# Changing a minibinder against a winged helix-turn-helix regulator

The target is a winged helix-turn-helix transcriptional regulator from a Geodermatophilaceae bacterium.

Target sequence: MRRPIGWWLKHLDGLLDLGFEATLGVQDVSRRQWQILNGLSEGTPPSELLASLTVFEESGGVHEALASLVERGWLHSGHRMDRNIGTAPADASDAPPIDATGTSRGETSETPLVELTNEGRRQHARIAEEIRAMRTSVTEGLSADDYRAVVTGLARMAENLERRLARSSR

Starting binder sequence: DTEEDRERARRILRIGRRLLSRRDYRKMVRFFEERNLDARQIVRQGRIIFWAKLGERAEDLFRER

Predicted starting complex, target first:
């Protein structure tokens, strides 16, 4: 009995997620840890990254992931002195610029609360390469034309259903 | 804020409306509003929000290739 496309869509979606998780698991890296490493590597400010990662969840998992990455030596906590202050002096980050002569070093001075170490950057690059290899293996045996036909067919089916649902909601 | 940036931000909202539950969509929109994010920020942070919720698959939602 041939399986219908809905079965394949659900099955493949699950396998893609499991493949990603397995790749990270070999590296002993959680999904949250990876999201932190990858976001910092892309230059996302730490406060934005952490806030975005917790929109739907309590922040405890992110805190645990950060602590683990610091313990591994992949992140450095740049300034432990006033960790709370990273949130409290949001107003103070807007210290009035002294236009005078720029005498007070323009170091205005946010020490990042968290940053990648050299080891963290190296490990991120290595893990990113493993993830890329996993993604490439998914399309093994498909020509570029085959892959394009699959994507185009999926898009057309989605468009057809969207049109039908828009008509029904009248 | 360019018109391109605004179009990308509208796409973030459109994708969120389709792929997130109603409750999660409202949380995301509230997050954008409470922080007064501009269009570029909505695009950047919205991608991370989707990534956190939907996993690695969400990164492909915004790839140009």
């Amino acid at each position: 009995m041939r399986r219908p496309i809905g079965w394949w869509l659900k099955h493949l979606d699950g396998l893609l997620d499991l493949g990603f998780e397995a790749t990270l698991g070999v590296q002993d890296v959680s999904r949250r840890q990876w999201q932190i490493l990858n976001g910092l590597s892309e230059g996302t400010p730490p406060s934005e990254l952490l806030a975005s990662l917790t929109v739907f969840e309590e922040s405890g998992g992110v805190h645990e992931a950060l602590a683990s990455l610091v313990e591994r030596g992949w992140l450095h906590s740049g300034h432990r002195m006033d960790r709370n202050i990273g949130t409290a002096p949001a107003d103070a980050s807007d210290a009035p610029p002294i236009d005078a002569t720029g005498t007070s070093r323009g170091e205005t001075s946010e020490t990042p609360l968290v940053e990648l170490t050299n080891e963290g950057r190296r490990q991120h690059a290595r893990i990113a390469e493993e993830i890329r290899a996993m993604r490439t293996s998914v399309t093994e045996g498909l020509s570029a034309d085959d892959y394009r036909a699959v994507v185009t067919g999926l898009a057309r089916m989605a468009e057809n259903l969207e049109r039908r649902l828009a008509r029904s909601s009248r | 804020d360019t018109e391109e940036d605004r179009e990308r931000a509208r796409r973030i909202l459109r994708i969120g409306r389709r792929l997130l539950s109603r409750r999660d969509y409202r949380k995301m929109v509230r997050f954008f509003e409470e922080r007064n994010l501009d269009a570029r920020q909505i695009v950047r942070q919205g991608r991370i929000i989707f990534w956190a919720k939907l996993g690695e698959r969400a990164e492909d939602l915004f790839r140009e290739r």

Every structure and binding outcome here is computed, and none has been measured.

## Design 1: G55Y

With G55Y, the binder is predicted to grip the target far worse than the starting sequence does. G55 sits in the loop between binder helices 3 and 4, just grazing target R31, and the tyrosine variant cannot be placed reliably. This turn may need glycine's small size or backbone freedom.

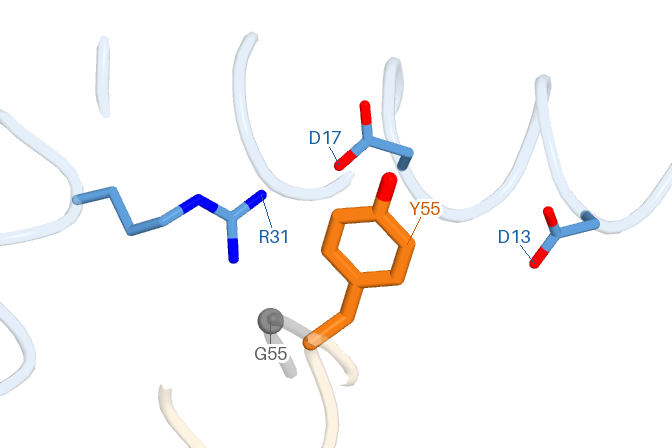
G55Y, with the old residue in gray, the new side chain in orange and target D13, D17 and R31 in blue. In every panel, a dashed line is a polar contact in that particular model; the text counts only contacts that most of the models share.

## Design 2: W51M

W51M is a predicted improvement on the starting sequence, and this design becomes the parent sequence. On binder helix 3, tryptophan lies against target Q35 and N38. Methionine gives up that packing but keeps the backbone hydrogen bond to Q35. Binder E59 also ceases to sit near target E42, so relief of charge repulsion may contribute.

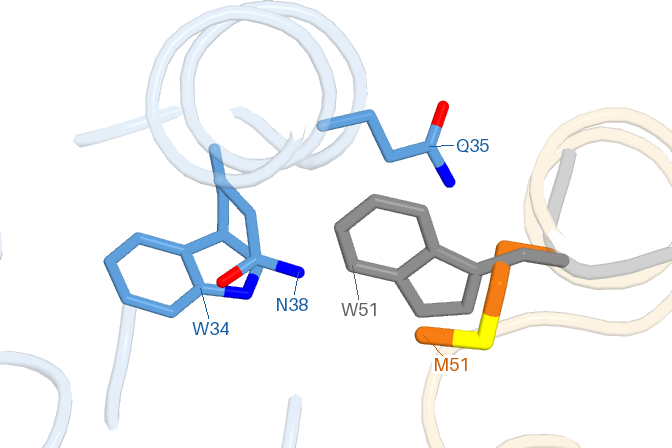
W51M beside target W34, Q35 and N38.

## Design 3: K53L

The K53L variant is predicted to bind far worse than the parent sequence and is dropped. Both side chains rest against target F56 from helix 3. Elsewhere, binder A52 loses its backbone hydrogen bond to target R32, and binder R57 loses its salt bridge and packing with target D17. These losses may outweigh new contacts from binder K27 to target V55 and from binder E56 to target R135.

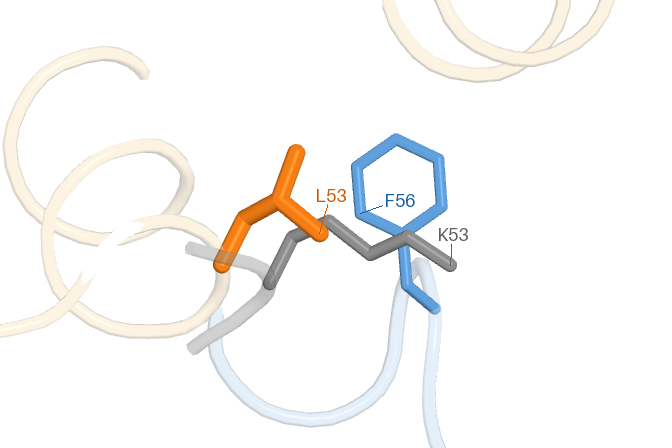
K53L beside target F56.

## Design 4: R44F+Q45K

R44F+Q45K leaves a much weaker predicted binder, so the parent sequence stays. On helix 3, R44 had formed a salt bridge with target E48, while Q45 lay against E48 and hydrogen-bonded to target S52. The variant has no dependable placement. Disrupting this polar patch is a plausible cause, though neither change is tested alone.

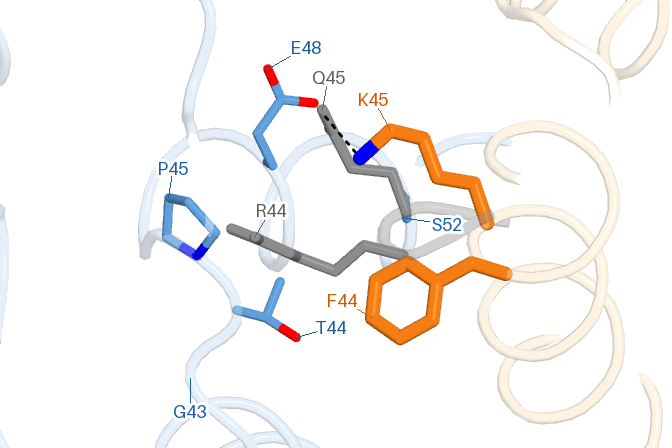
R44F+Q45K near target T44, P45, E48 and S52.

## Design 5: K27R+Q45N+R57K

Modelling suggests that K27R+Q45N+R57K makes little difference to recognition of the target, and the parent sequence is retained. On helix 2, R27 meets target F56 as lysine did. Binder N45 keeps the hydrogen bond to target S52 and adds one to E48, while K57 on helix 4 preserves the salt bridges to target D13 and D17. Each replacement conserves the chemistry, which fits the similar result.

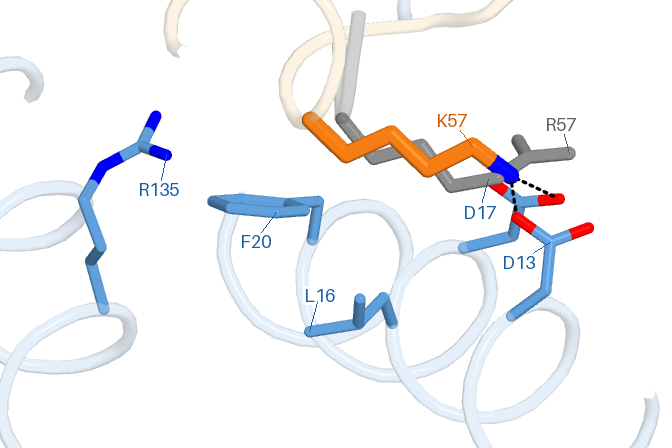
R57K among target D13, L16, D17, F20 and R135.

## Design 6: L20F+I49P

Predicted binding by the L20F+I49P variant falls far behind that of the parent sequence, and neither change is kept. Binder loop residue L20 only brushed target F56, whereas I49 nestled against target S52, V55 and F56. No convincing complex emerges. Proline probably distorts helix 3 and removes hydrophobic contact, although the larger F20 could also interfere.

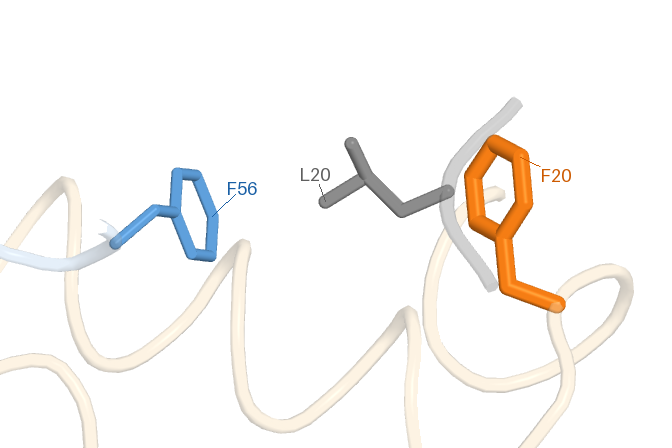
L20F near target F56, with the variant laid onto the earlier design's pose.

## Design 7: L37Y+Q45N+F50L

With L37Y+Q45N+F50L, the binder is predicted to grip the target better, and all three changes enter the parent sequence. Binder loop residue Y37 reaches target E48, where leucine made no lasting contact. Binder N45 hydrogen-bonds to target E48 and S52, and binder Q41 gains a hydrogen bond to E48. Position 50 has no persistent target contact before or after.

Binder M51 and A52 lose their backbone hydrogen bonds to target Q35 and R32, respectively. Fuller engagement of E48 may more than compensate, but no single change can take the credit.

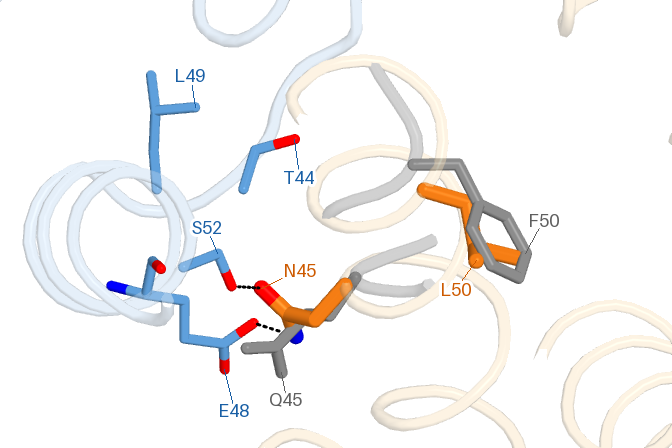
Q45N and F50L with target T44, E48, L49 and S52.

## Design 8: L19F+R57K

L19F+R57K is a computed improvement on the parent sequence, and both changes carry forward. Position 19, on helix 1, makes no lasting target contact with either side chain. Binder K57 keeps arginine's salt bridges to target D13 and D17 and its packing against D13 and L16, while no longer packing against D17. These contacts do not explain the gain.

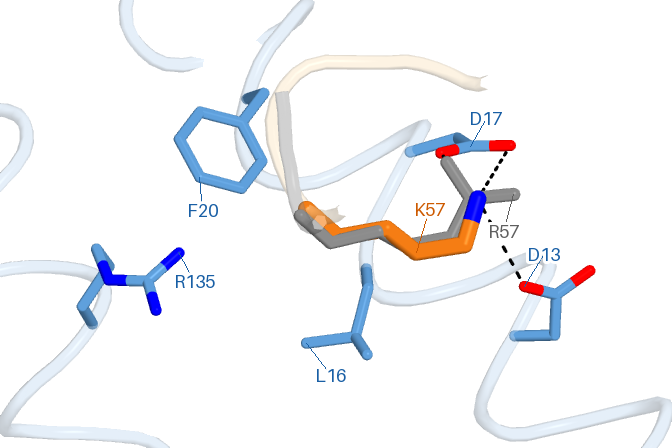
R57K beside target D13, L16, D17, F20 and R135.

## Design 9: I48H+M51T+E56K

The I48H+M51T+E56K variant is expected to bind worse than the parent sequence and is set aside. On helix 3, I48 fits against target T44, L49, S52 and L53. Histidine adds a hydrogen bond to T44 but lets go of S52 and L53, perhaps suiting this partly hydrophobic surface less well. Binder T51 lacks the backbone hydrogen bond that M51 now makes to target R31. On helix 4, K56 keeps glutamate's contact with target F20 but loses W34.

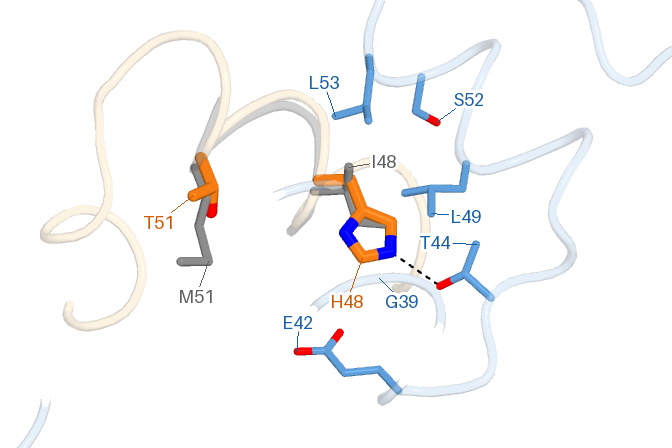
I48H and M51T with target E42, T44, L49, S52 and L53.

## Design 10: N45I+E56M+R63W

N45I+E56M+R63W leaves a weaker binder in the prediction, so the parent sequence stands. The side chain of binder I45 cannot hydrogen-bond to target E48 or S52, and binder Q41 loses its bond to E48 too. Binder M56 extends its packing beyond target F20 and W34 to L24 and I131, while W63 removes a positive charge from the binder's tail near target R135. Both look helpful, suggesting that the lost hydrogen bonds cost more.

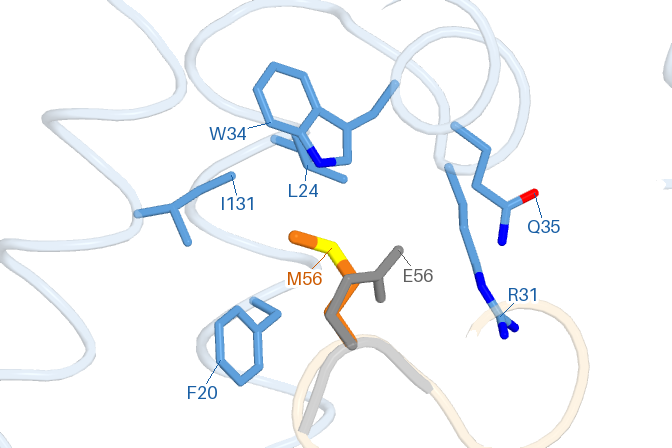
E56M among target F20, L24, W34 and I131.

## Design 11: Q41R+M51D

Modelling suggests that Q41R+M51D severely hinders recognition of the target, and the pair is discarded. In the parent sequence, these helix 3 residues hydrogen-bond to the target, Q41 to E48 and the M51 backbone to R31. The variant finds no reliable binding position. Aspartate could be repelled by nearby target E42, but its effect cannot be separated from that of Q41R.

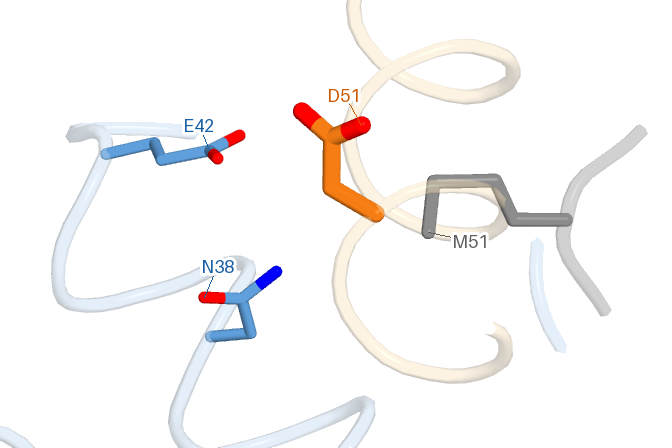
M51D near target N38 and E42, with the variant laid onto the earlier design's pose.

## Design 12: L20I+D24E+N45S

Predicted binding by the L20I+D24E+N45S variant resembles that of the parent sequence, which is kept. Binder I20 still only skims target F56, and E24 on helix 2 leans on that ring as aspartate did. Binder S45 retains the hydrogen bond to target S52 but not to E48, so the latter appears dispensable in this combination.

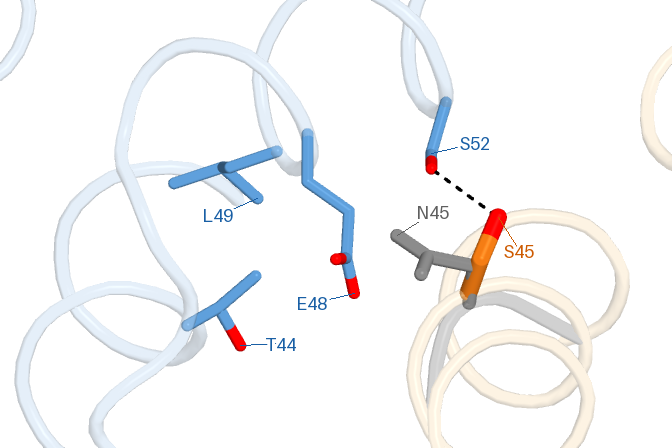
N45S with target T44, E48, L49 and S52.

## Design 13: K27L+R35W+E56D

With K27L+R35W+E56D, the binder is predicted to grip far worse than the parent sequence, and nothing carries forward. On helix 2, K27 had lain against target V55 and F56, and R35 had grazed target A51. On helix 4, E56 had met target F20 and W34. None of the replacements holds a lasting contact, and the binder shifts on the target. Shorter side chains at 27 and 56 may lack the necessary reach.

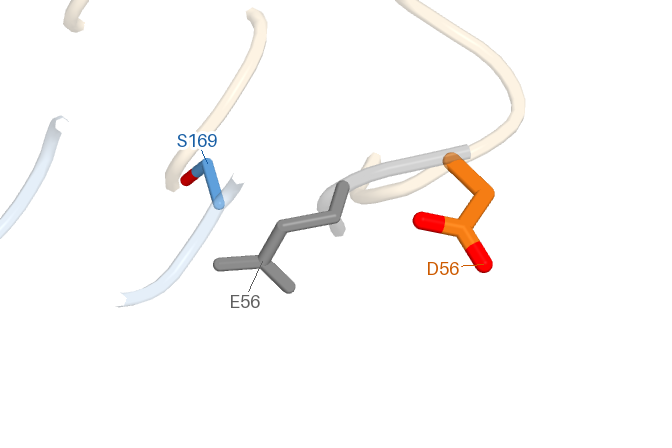
E56D near target S169, with the old binder laid onto the new pose.

## Design 14: N45Q+K57R

N45Q+K57R is a predicted step back from the parent sequence and is not adopted. Both changes restore starting residues. Binder Q45 still bonds to target S52 but now bonds to the backbone of E48. Binder R57 keeps the salt bridges to target D13 and D17 without lysine's packing against D13 and L16. Hydrogen bonds from binder Q41 to target E48 and from binder A52 to target R31 also disappear. The shorter pair seems to fit better here, although it brought no clear gain alongside K27R in design 5.

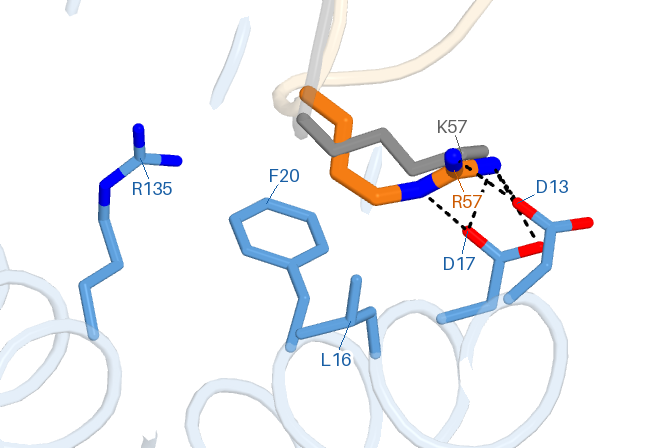
K57R among target D13, L16, D17, F20 and R135.

## Design 15: K27Y+R35L+D60L

The K27Y+R35L+D60L variant is computed to bind far worse, leaving the parent sequence in place. It replaces the lysine lying against target V55 and F56, the arginine grazing target A51, and the helix 4 aspartate that forms a salt bridge with target R135. Losing the packing or the charge pair could matter, but the modelled complex is too uncertain to say which.

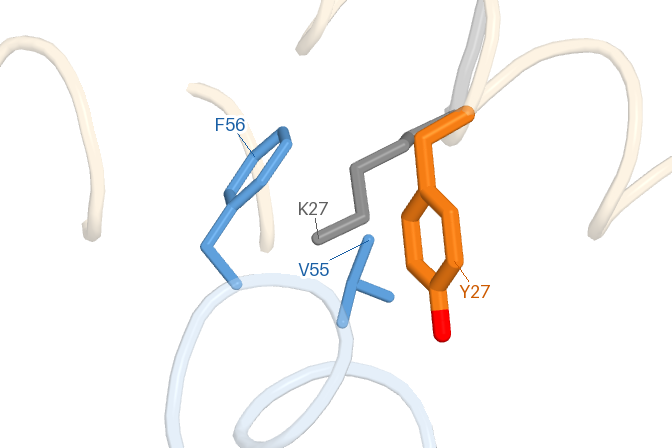
K27Y near target V55 and F56, with the variant laid onto the earlier design's pose.

## Design 16: I49Y+K57M

I49Y+K57M leaves a far weaker predicted binder than the parent sequence and is rejected. Binder Y49 keeps contact with target F56 but loses S52 and V55, and binder D24 and K27 come away from F56, as though the larger ring crowds the site. Binder M57 touches target L16 and R135 but, being uncharged, forfeits the salt bridges to D13 and D17. Either disruption could account for the decline.

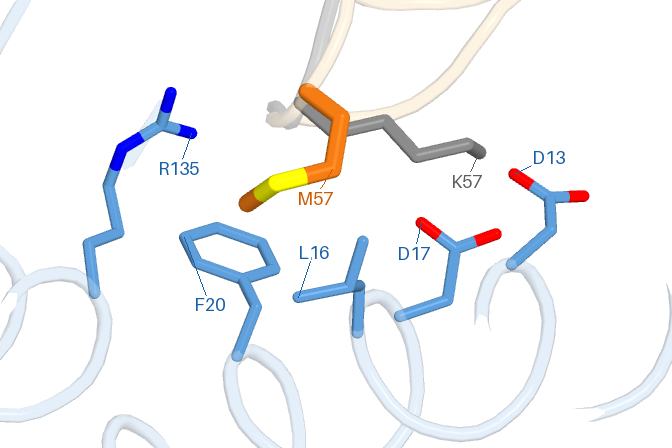
K57M among target D13, L16, D17, F20 and R135.

## Design 17: Y37R

Modelling suggests that Y37R hinders recognition of the target, so the parent sequence keeps its tyrosine. By now this loop residue only brushes target E48, and arginine forms no lasting contact despite its complementary charge. Binder N45 also loses its hydrogen bond to target S52, hinting that tyrosine supports the neighbouring interface indirectly.

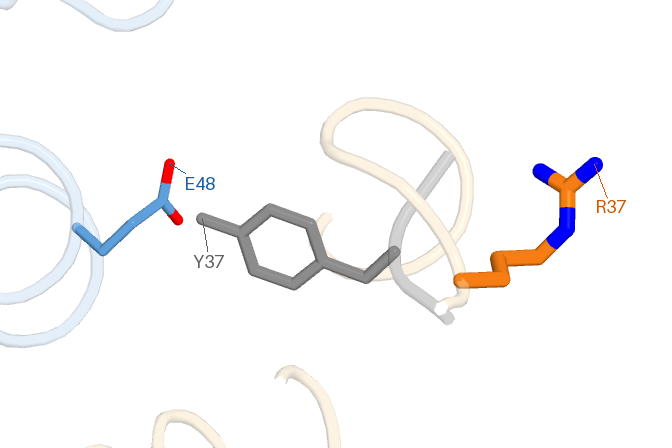
Y37R near target E48.

## What the target wants from a binder

The best overall is design 8, which carries L19F+L37Y+Q45N+F50L+W51M+R57K. It is predicted to bind far better than the starting sequence, with a confidently modelled interface.

Final binder sequence: DTEEDRERARRILRIGRRFLSRRDYRKMVRFFEERNYDARQIVRNGRIILMAKLGEKAEDLFRER

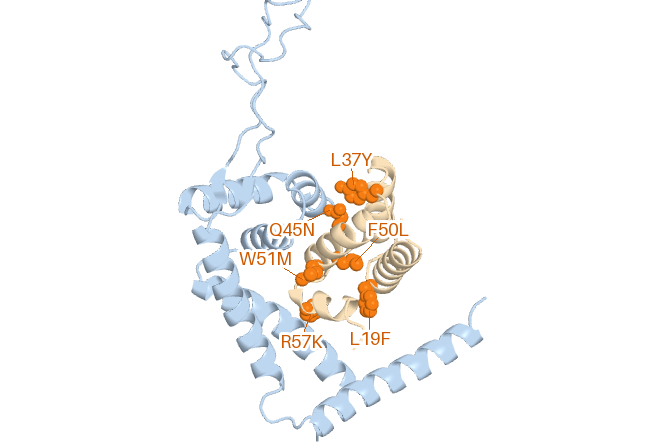
The final complex, with the target in pale blue, the binder in pale orange and side chains that differ from the start as orange spheres.

The predictions favor branched aliphatic side chains at the centre of binder helix 3, with I48 against target L49 and L53 and I49 against target V55 and F56. Binder D24, K27 and K53 flank target F56, and binder F31 covers target A51, S52 and V55. Glutamate at 24 and arginine at 27 are tolerated in the combinations tried.

Around target E48 and S52, they favor polar partners at binder Q41, R44 and N45, with tyrosine over arginine at 37. Methionine is preferred to tryptophan at binder position 51. On helix 4, the favored arrangement has a side chain at 56 long enough to reach target F20 and W34, a positive charge at 57 for target D13 and D17, and a negative charge at 60 for target R135.

The clearest changes to avoid are G55Y, K53L and Y37R, each tested alone. The predictions also disfavor designs with proline or tyrosine at binder position 49, aspartate at 51, or hydrophobic replacements at 27, 44, 45, 57 or 60, although that evidence comes only from combined changes.